# Antibody changes at the surface of a phytocyanin domain

The binder covers a patch of helices, strands and loops where exposed aromatic rings lie among charged side chains. This surface belongs to the phytocyanin domain of early nodulin-like protein 7 from Arabidopsis thaliana, and the binder is an antibody Fv. All structures and binding outcomes here are computed rather than measured.

Target sequence: RDFKVGDEFGWRVPLQNDSAVYSHWASSNRFHIGDSLSFVYDKDSVMEVDKWGFYHCNGSDPITAFDNGNSTFDLDRPGLFYFISGSNQHCTSGQRLIVEVMH

Starting design: VH: QVQLVQSGAEVKKPGSSVKVSCKASGGSKRDLYISWVRQAPGQGLEYLGWIDVLRDRAKYNEKFKGRVTITADKSTSTAYMELSSLRSEDTAVYYCARDSDDDDFPQYFAYWGQGTMVTVSS VL: DVVMTQSPLSLPVTLGQPASISCRSSQSLLNSNGDTYLYWFQQRPGQSPRRLIYKVSNRDSGVPDRFSGSGSGTDFTLKISRVEAEDVGVYYCMQTIQRSATFGQGTKLEIK

Structure prediction before any mutation:
């Protein structure tokens, strides 16, 4: 199954009163091996990063990075996947996502 | 609970290499980072590098880049550290350590292995 | 590399008395996200290191409340309010503001 991250809200800096929008979105879904995530955005980016990159909002050594406005990531193994906006300010404002893929 | 079990002590000659294993068990497999640290007799702790086991990506202390290789087997949750071109100053206890999978920050060195003594002598 | 400097390197303490260990970093450990990446470890004689404190002042599970951490920027302190016999060992500060962690030289705590 392909999941549009954030549903109709898409991938953007969270609203001031909903800084946890992406953690709420993730918790309302179940992800399995073979699913995919689609990030839809304008004038922004998305990066898959390791745990260090996620918690430091640091995209200097990403696993995968896109800035093409519509980016898809395959969930090809169980466990945690970490995503951030390539903008440090956007990431620290809550534009980041953890997904747990079930076995 | 969380346990890191390392391979046994080694005695090596200068110029050779050593490979130490570290098997993680009892913790969550949602994410797994294994770090390597050494301690020469009577000395402090020195970081060597780490591996992101699930993503098979290693990072190294620049001091050891070129001599240290860190690998993993995610099916067994085991990391390996290989140090080449051994010298007497490489005599140390080599520790592995793993992160916790607490949600709100990386927890490097949350759990430690028992250590592996590597002695380099001619 | 971030250099971590501890003082004192040797700390004899009478049982029941307080102990204080200083750690100074060569650059700020404050990240843009507001977290400060300073950690404290204890290594008892003959044992592996054990993490005591993460992010300056947060005790790990099972660490007695007589241990406390404080500080900011480049200056940090580990305090033991009343030293017990089991506290003998070497204490290390460490940073993860960089991907490559670095440790202080260690402070050896002894009962005199």
């Amino acid at each position: 199954r392909d999941f549009k991250v954030g549903d109709e809200f898409g991938w953007r800096v969270p609203l001031q009163n909903d800084s946890a929008v992406y953690s709420h979105w993730a918790s309302s879904n179940r992800f399995h091996i073979g699913d995919s995530l689609s990030f839809v955005y304008d004038k922004d980016s998305v990066m898959e990063v390791d745990k260090w990159g996620f918690y430091h909002c640091n995209g200097s050594d990403p696993i995968t990075a896109f800035d093409n406005g519509n980016s898809t990531f395959d969930l090809d193994r169980p466990g945690l996947f970490y995503f951030i906006s390539g903008s440090n300010q956007h990431c620290t404002s809550g534009q980041r996502l953890i997904v747990e893929v079930m076995h | 609970q969380v346990q890191l079990v390392q391979s046994g002590a080694e005695v090596k000659k200068p110029g050779s290499s050593v490979k130490v294993s570290c098997k993680a068990s009892g913790g969550s497999k949602r994410d797994l980072y294994i770090s390597w640290v050494r301690q020469a007799p009577g000395q402090g702790l020195e970081y060597l590098g780490w591996i992101d086991v699930l993503r098979d990506r290693a990072k190294y202390n620049e001091k050891f880049k070129g001599r240290v290789t860190i690998t993993a087997d995610k099916s067994t949750s085991t990391a390996y550290m290989e140090l080449s071109s051994l010298r007497s100053e490489d005599t140390a206890v080599y520790y592995c350590a793993r992160d916790s999978d607490d949600d709100d920050f990386p927890q490097y060195f949350a759990y430690w292995g028992q250590g592996t003594m590597v002695t380099v002598s001619s | 590399d971030v250099v971590m400097t501890q003082s004192p390197l040797s700390l004899p303490v009478t049982l029941g008395q307080p102990a204080s260990i200083s750690c100074r970093s060569s650059q700020s450990l404050l990240n843009s996200n507001g977290d400060t990446y300073l950690y404290w470890f204890q290594q008892r004689p003959g044992q592996s290191p054990r993490r005591l404190i993460y992010k300056v002042s947060n005790r790990d599970s099972g660490v007695p409340d007589r241990f406390s951490g404080s500080g900011s920027g480049t200056d940090f302190t580990l305090k033991i309010s009343r030293v017990e016999a089991e506290d003998v060992g070497v204490y290390y500060c460490m940073q993860t503001i960089q991907r490559s962690a670095t440790f202080g030289q260690g402070t050896k705590l002894e009962i005199k």

Numbering runs sequentially along each chain, without an antibody scheme. Binder residues are marked VH or VL, and unmarked residues are the target's. Each round is compared with the reference, the best design so far, beginning with the starting design.

## Round 1: VH K29E/D104Y

VH K29 in CDR-H1 has no lasting target contact, while VH D104 in CDR-H3 hydrogen-bonds to Y55 through its own backbone. What do a charge reversal and a tyrosine do?

The design ranks about the same, so the reference stays. VH E29 remains out of contact, and VH Y104 keeps the backbone bond, which presumably needs no particular side chain.

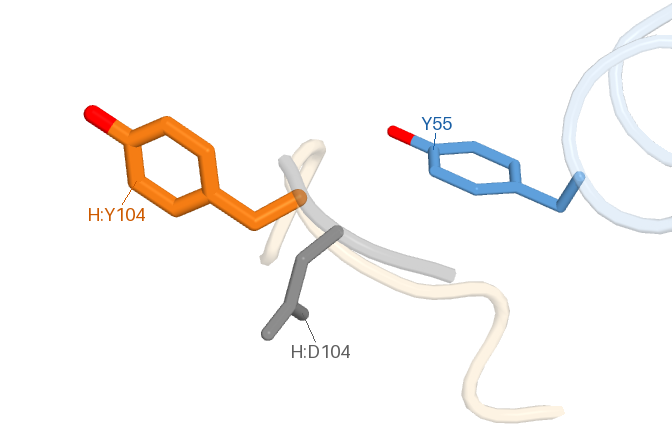
VH D104Y beside target Y55, with the old side chain gray, the new one orange and the target blue. Throughout, dashed lines are the polar contacts of just the one model drawn; the discussion ignores those that don't recur across predictions.

## Round 2: VH K29E/D104Y/P106G and VL Q98L

VH P106 in CDR-H3 rests against K51 and Y55, and VL Q98 in CDR-L3 grazes W52. What if glycine and leucine here join the previous pair?

Predicted binding is slightly tighter, and all four changes enter the reference. VH G106 loses the proline's contacts, VH Q107 settles against K51, and VH Y104 and VL L98 only brush the target. Glycine may let the loop resettle, but its effect is not isolated.

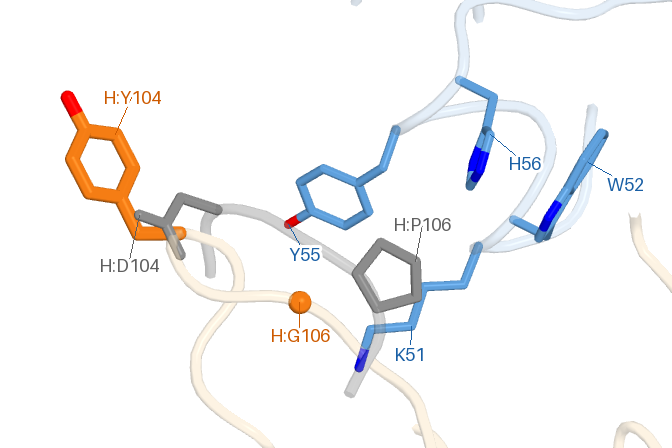
VH P106G/D104Y with target K51, W52, Y55 and H56.

## Round 3: VH S100D and VL Y37T

The backbone of VH S100 in CDR-H3 bonds to K51. VL Y37 in CDR-L1 bonds to the Y55 backbone and leans on H56. How do aspartate and threonine compare?

They rank about level with the reference and are dropped. The K51 bond survives, while VL T37 scarcely reaches H56. New hydrogen bonds, including one from VL N31 to the Y55 backbone, may compensate.

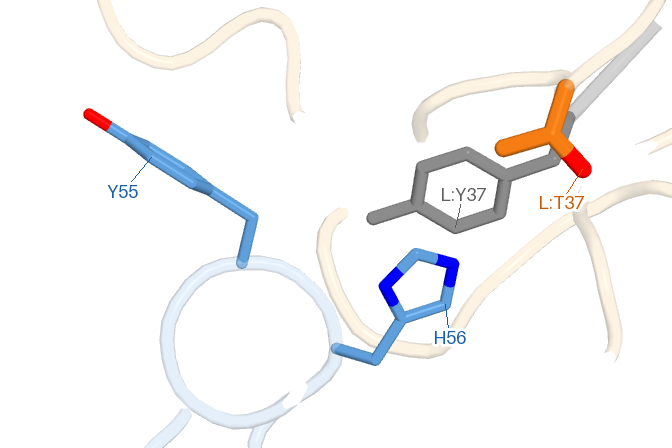
VL Y37T with target Y55 and H56.

## Round 4: VH Y33W/L54Y/R57Y/Q107L

VH Y33 in CDR-H1 touches D50 and bonds to the K51 backbone. In CDR-H2, VH L54 skims R77, and VH R57 forms a salt bridge with D61. VH Q107 lies against K51 and Y55. Does a more hydrophobic set help?

It is predicted to bind worse and is discarded. VH W33 loses the hydrogen bond and VH Y57 the salt bridge, while the other two keep similar contacts. Those polar losses are a plausible cause.

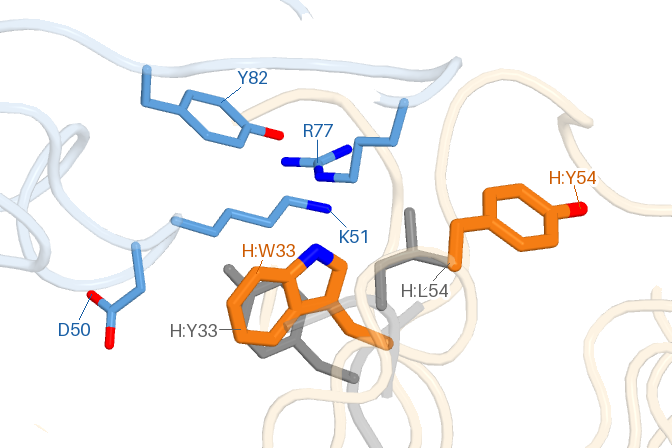
VH Y33W/L54Y with target D50, K51, R77 and Y82.

## Round 5: VL N33F/Y37N

Both CDR-L1 residues hydrogen-bond to the Y55 backbone, with VL N33 also touching T92 and VL Y37 touching H56. What follows when one gains a ring and the other loses one?

Predicted binding weakens, and the reference stands. VL F33 spreads across Y55, H56, C57, T92 and R96, and VL N37 bonds to H56. Neither bonds to the Y55 backbone, suggesting that broader contact does not repay that loss.

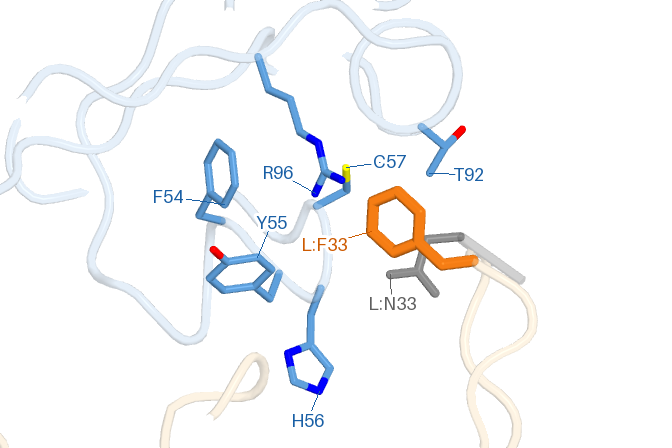
VL N33F with target Y55, H56, C57, T92 and R96.

## Round 6: VL S32N

VL S32 in CDR-L1 hydrogen-bonds to N88 on a target helix. Does a longer polar side chain matter?

The ranking hardly moves, and serine stays. VL N32 loses the bond and only brushes N88 and T92, so this bond probably contributes little.

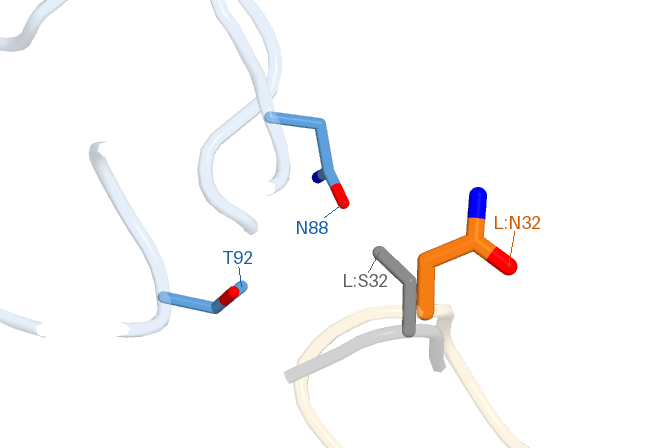
VL S32N with target N88 and T92.

## Round 7: VL N31H/R99H

VL N31 in CDR-L1 bonds to the H56 backbone. VL R99 in CDR-L3 pairs with D50 and lies against W52. How does histidine fare at both?

The design ranks worse and is set aside. VL H31 keeps its bond and adds contact with H56. VL H99 still meets W52 but loses the salt bridge, a possible cost even though VH K59 now pairs with D50.

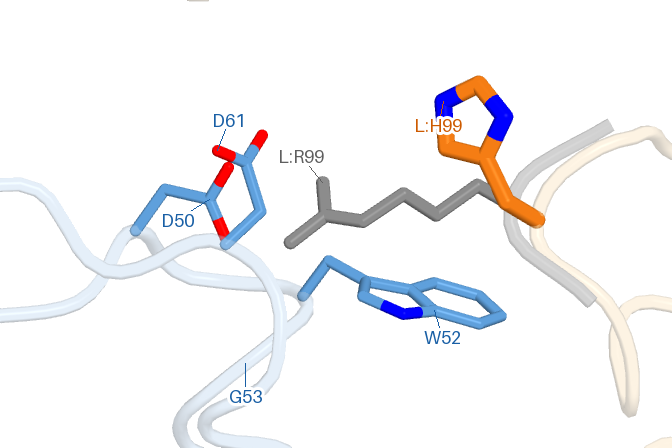
VL R99H with target D50, W52, G53 and D61.

## Round 8: VH R55M/D103F

VH R55 in CDR-H2 touches I63 and Y82 and bonds to the L80 backbone, but sits near the similarly charged R77. VH D103 in CDR-H3 makes a backbone bond to Y55. Is removing both charges useful?

The pair is predicted to bind more weakly and is not kept. VH M55 rests on I63 and R77, and VH F103 on Y55, without the old hydrogen bonds. These losses may outweigh any relief from repulsion.

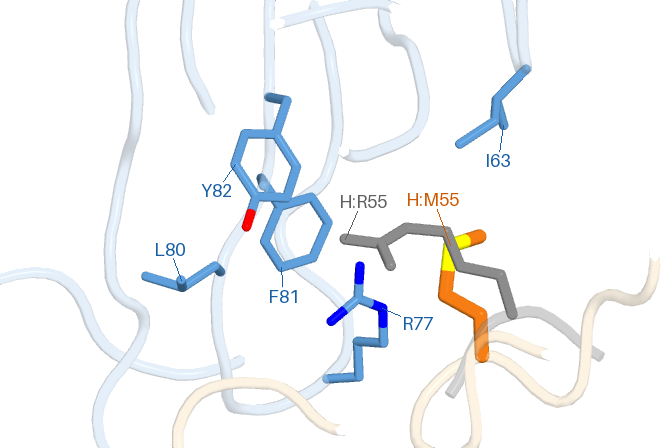
VH R55M with target I63, R77, L80 and Y82.

## Round 9: VH R30S

VH R30 in CDR-H1 bonds backbone to backbone with L80 and forms a salt bridge with E100. What happens with a small serine?

Predicted binding is essentially unchanged, and arginine stays. VH S30 keeps the L80 bond and hydrogen-bonds to E100, so the charge appears dispensable.

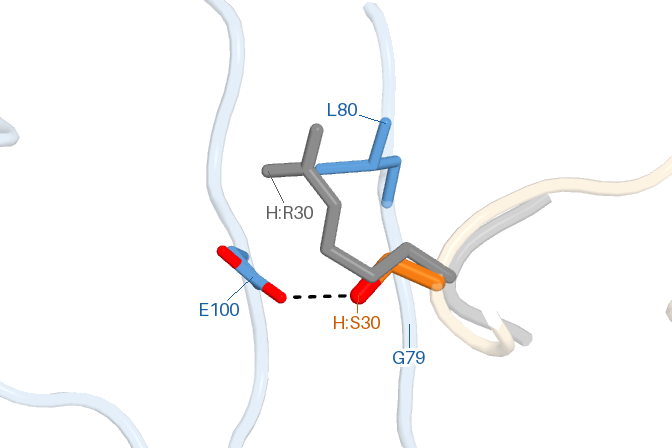
VH R30S with target G79, L80 and E100.

## Round 10: VL L98V/R99L

VL L98 grazes W52, while VL R99 engages both W52 and D50. Do valine and leucine suit this part of CDR-L3?

They rank worse, leaving the reference in place. VL V98 still only grazes W52, and VL L99 touches it but cannot pair with D50. Aliphatic contact seems too little to replace what arginine supplies.

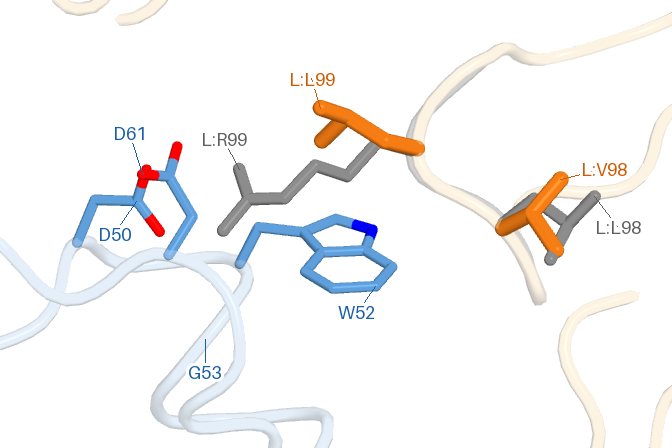
VL L98V/R99L with target D50, W52, G53 and D61.

## Round 11: VH K59R

VH K59 in CDR-H2 forms a salt bridge with D61 in a target loop. Does exchanging one positive residue for another make a difference?

The design is predicted to bind more tightly and becomes the reference. VH R59 keeps the bridge, and VL R99 now also pairs with D61. Arginine's broad charged group may organize this acidic patch better than lysine's compact tip.

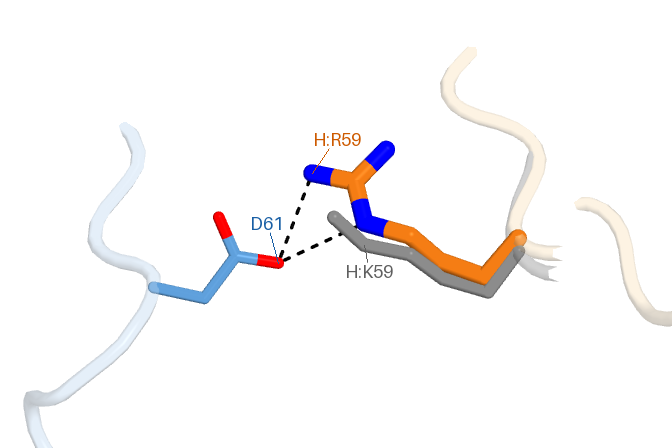
VH K59R with target D61.

## Round 12: VH Q107Y and VL L98Y

VH Q107 lies against K51 and Y55, and VL L98 has only glancing contact with W52. What do two tyrosines bring?

The design ranks slightly worse and is dropped. VH Y107 adds a bond to the W52 backbone, while VL Y98 remains marginal. Hydrogen bonds lost elsewhere, from VH R57 to D61 and VL T96 to W52, may offset the addition.

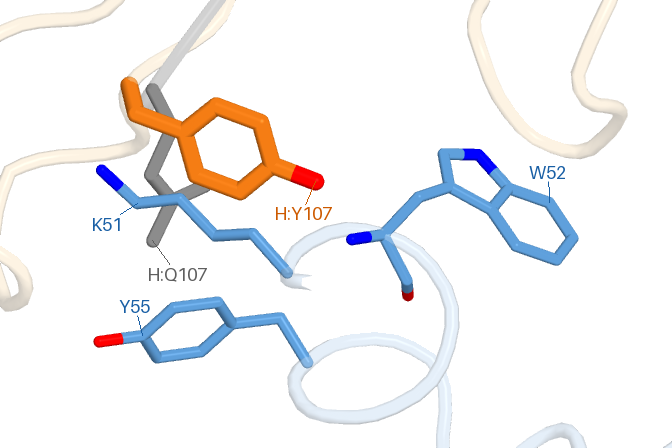
VH Q107Y with target K51, W52 and Y55.

## Round 13: VL D35N/A101P

Neither VL D35 in CDR-L1 nor VL A101 in CDR-L3 contacts the target consistently. Do asparagine and proline alter anything?

Predicted binding is worse, so neither is kept. Both remain out of contact, leaving no direct explanation. Bonds from VH D103 to Y55 and VL N31 to H56 disappear, perhaps through shifts in loop shape.

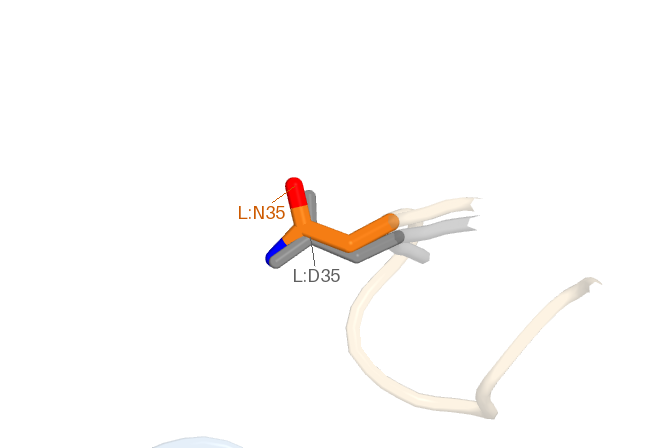
VL D35N, with no target residue near enough to draw.

## Round 14: VH L54Y and VL A101P

VH L54 skims R77, and VL A101 has no stable contact. How does the proline fare alongside a CDR-H2 tyrosine?

The pair is predicted to bind slightly more weakly, and the reference holds. Neither gains a contact, and VL R99 loses D61. Proline might distort CDR-L3, though it is never tested alone.

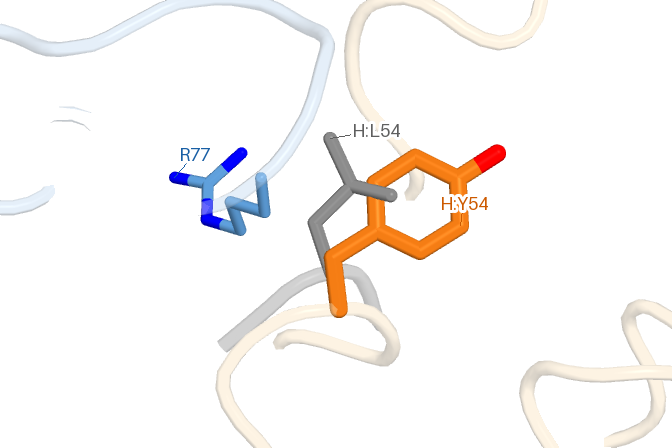
VH L54Y with target R77.

## Round 15: VL L98V/R99F

VL L98 brushes W52, while VL R99 lies against it and now pairs with D50 and D61. What comes of valine and phenylalanine?

The design is predicted to bind better and becomes the reference. VL V98 remains peripheral. VL F99 gives up the salt bridges but keeps W52, and VH W50 gains a bond to D50. A large, nonpolar ring may suit W52 better than leucine or histidine does. However, those are tested without VH R59, which may also make VL R99 easier to spare.

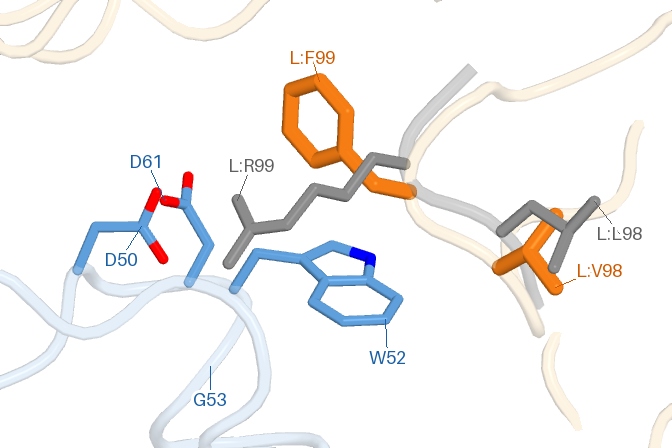
VL L98V/R99F with target D50, W52, G53 and D61.

## Round 16: VH D31S/R55Y/Q107F and VL F99W

VH D31 in CDR-H1 pairs with K51 and contacts L80 and Y82, and VH R55 now pairs with E48. VH Q107 touches Y55, and VL F99 touches W52. What do a serine and three aromatic replacements do?

They rank about the same and are not adopted. VH S31 and VH Y55 replace the salt bridges with hydrogen bonds, VH F107 adds contact with K51, and VL W99 stays on W52. Gains and losses may cancel.

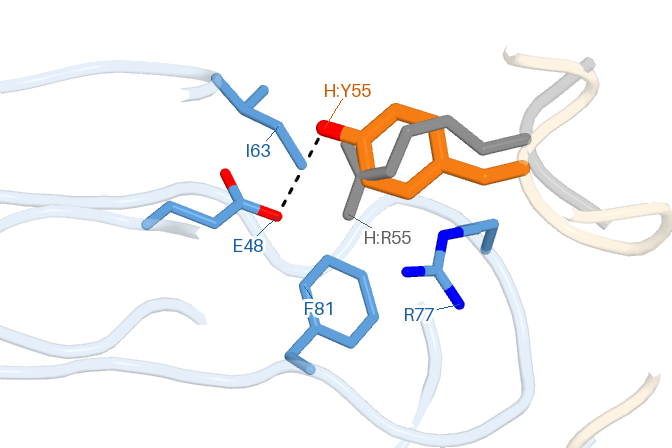
VH R55Y with target E48, I63, R77 and F81.

## The final design and what this target wants

The best design is the reference from round 15, carrying VH K29E/K59R/D104Y/P106G and VL Q98V/R99F. It ranks far better than the start.

Final design: VH: QVQLVQSGAEVKKPGSSVKVSCKASGGSERDLYISWVRQAPGQGLEYLGWIDVLRDRARYNEKFKGRVTITADKSTSTAYMELSSLRSEDTAVYYCARDSDDDYFGQYFAYWGQGTMVTVSS VL: DVVMTQSPLSLPVTLGQPASISCRSSQSLLNSNGDTYLYWFQQRPGQSPRRLIYKVSNRDSGVPDRFSGSGSGTDFTLKISRVEAEDVGVYYCMQTIVFSATFGQGTKLEIK

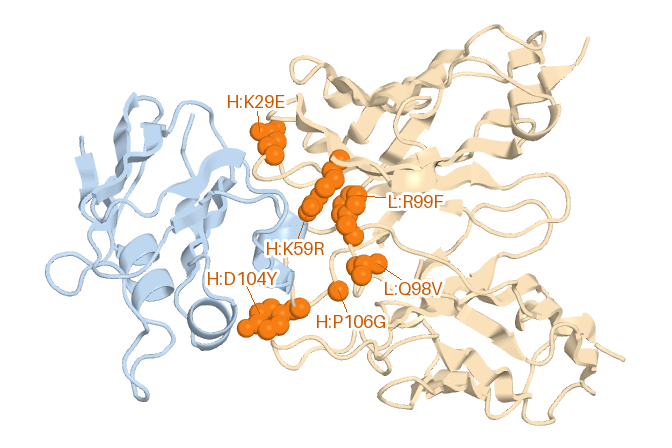
The final complex, with the target pale blue, the binder pale orange and side chains that differ from the start as orange spheres.

The predictions favor positive charge facing D50 and D61, supplied by VH R57 and VH R59. Arginine at VH 59 is the only gain traced to a single change. Against W52 they favor a large aromatic side chain at VL 99, at least alongside VH R59 and VL V98.

Hydrogen bonds to the target backbone also carry the modelled interface: VH Y33 to K51, VL N33 and VL Y37 to Y55, and the backbone of VH 30 to L80. The side chains at VH 30 and VL 32 tolerate the polar replacements tried.

The predictions generally disfavor trading several hydrogen-bonding side chains for hydrophobic bulk. Designs with tyrosine at VH 54, proline at VL 101, or histidine or leucine at VL 99 also rank worse, although each includes other changes that may share the blame.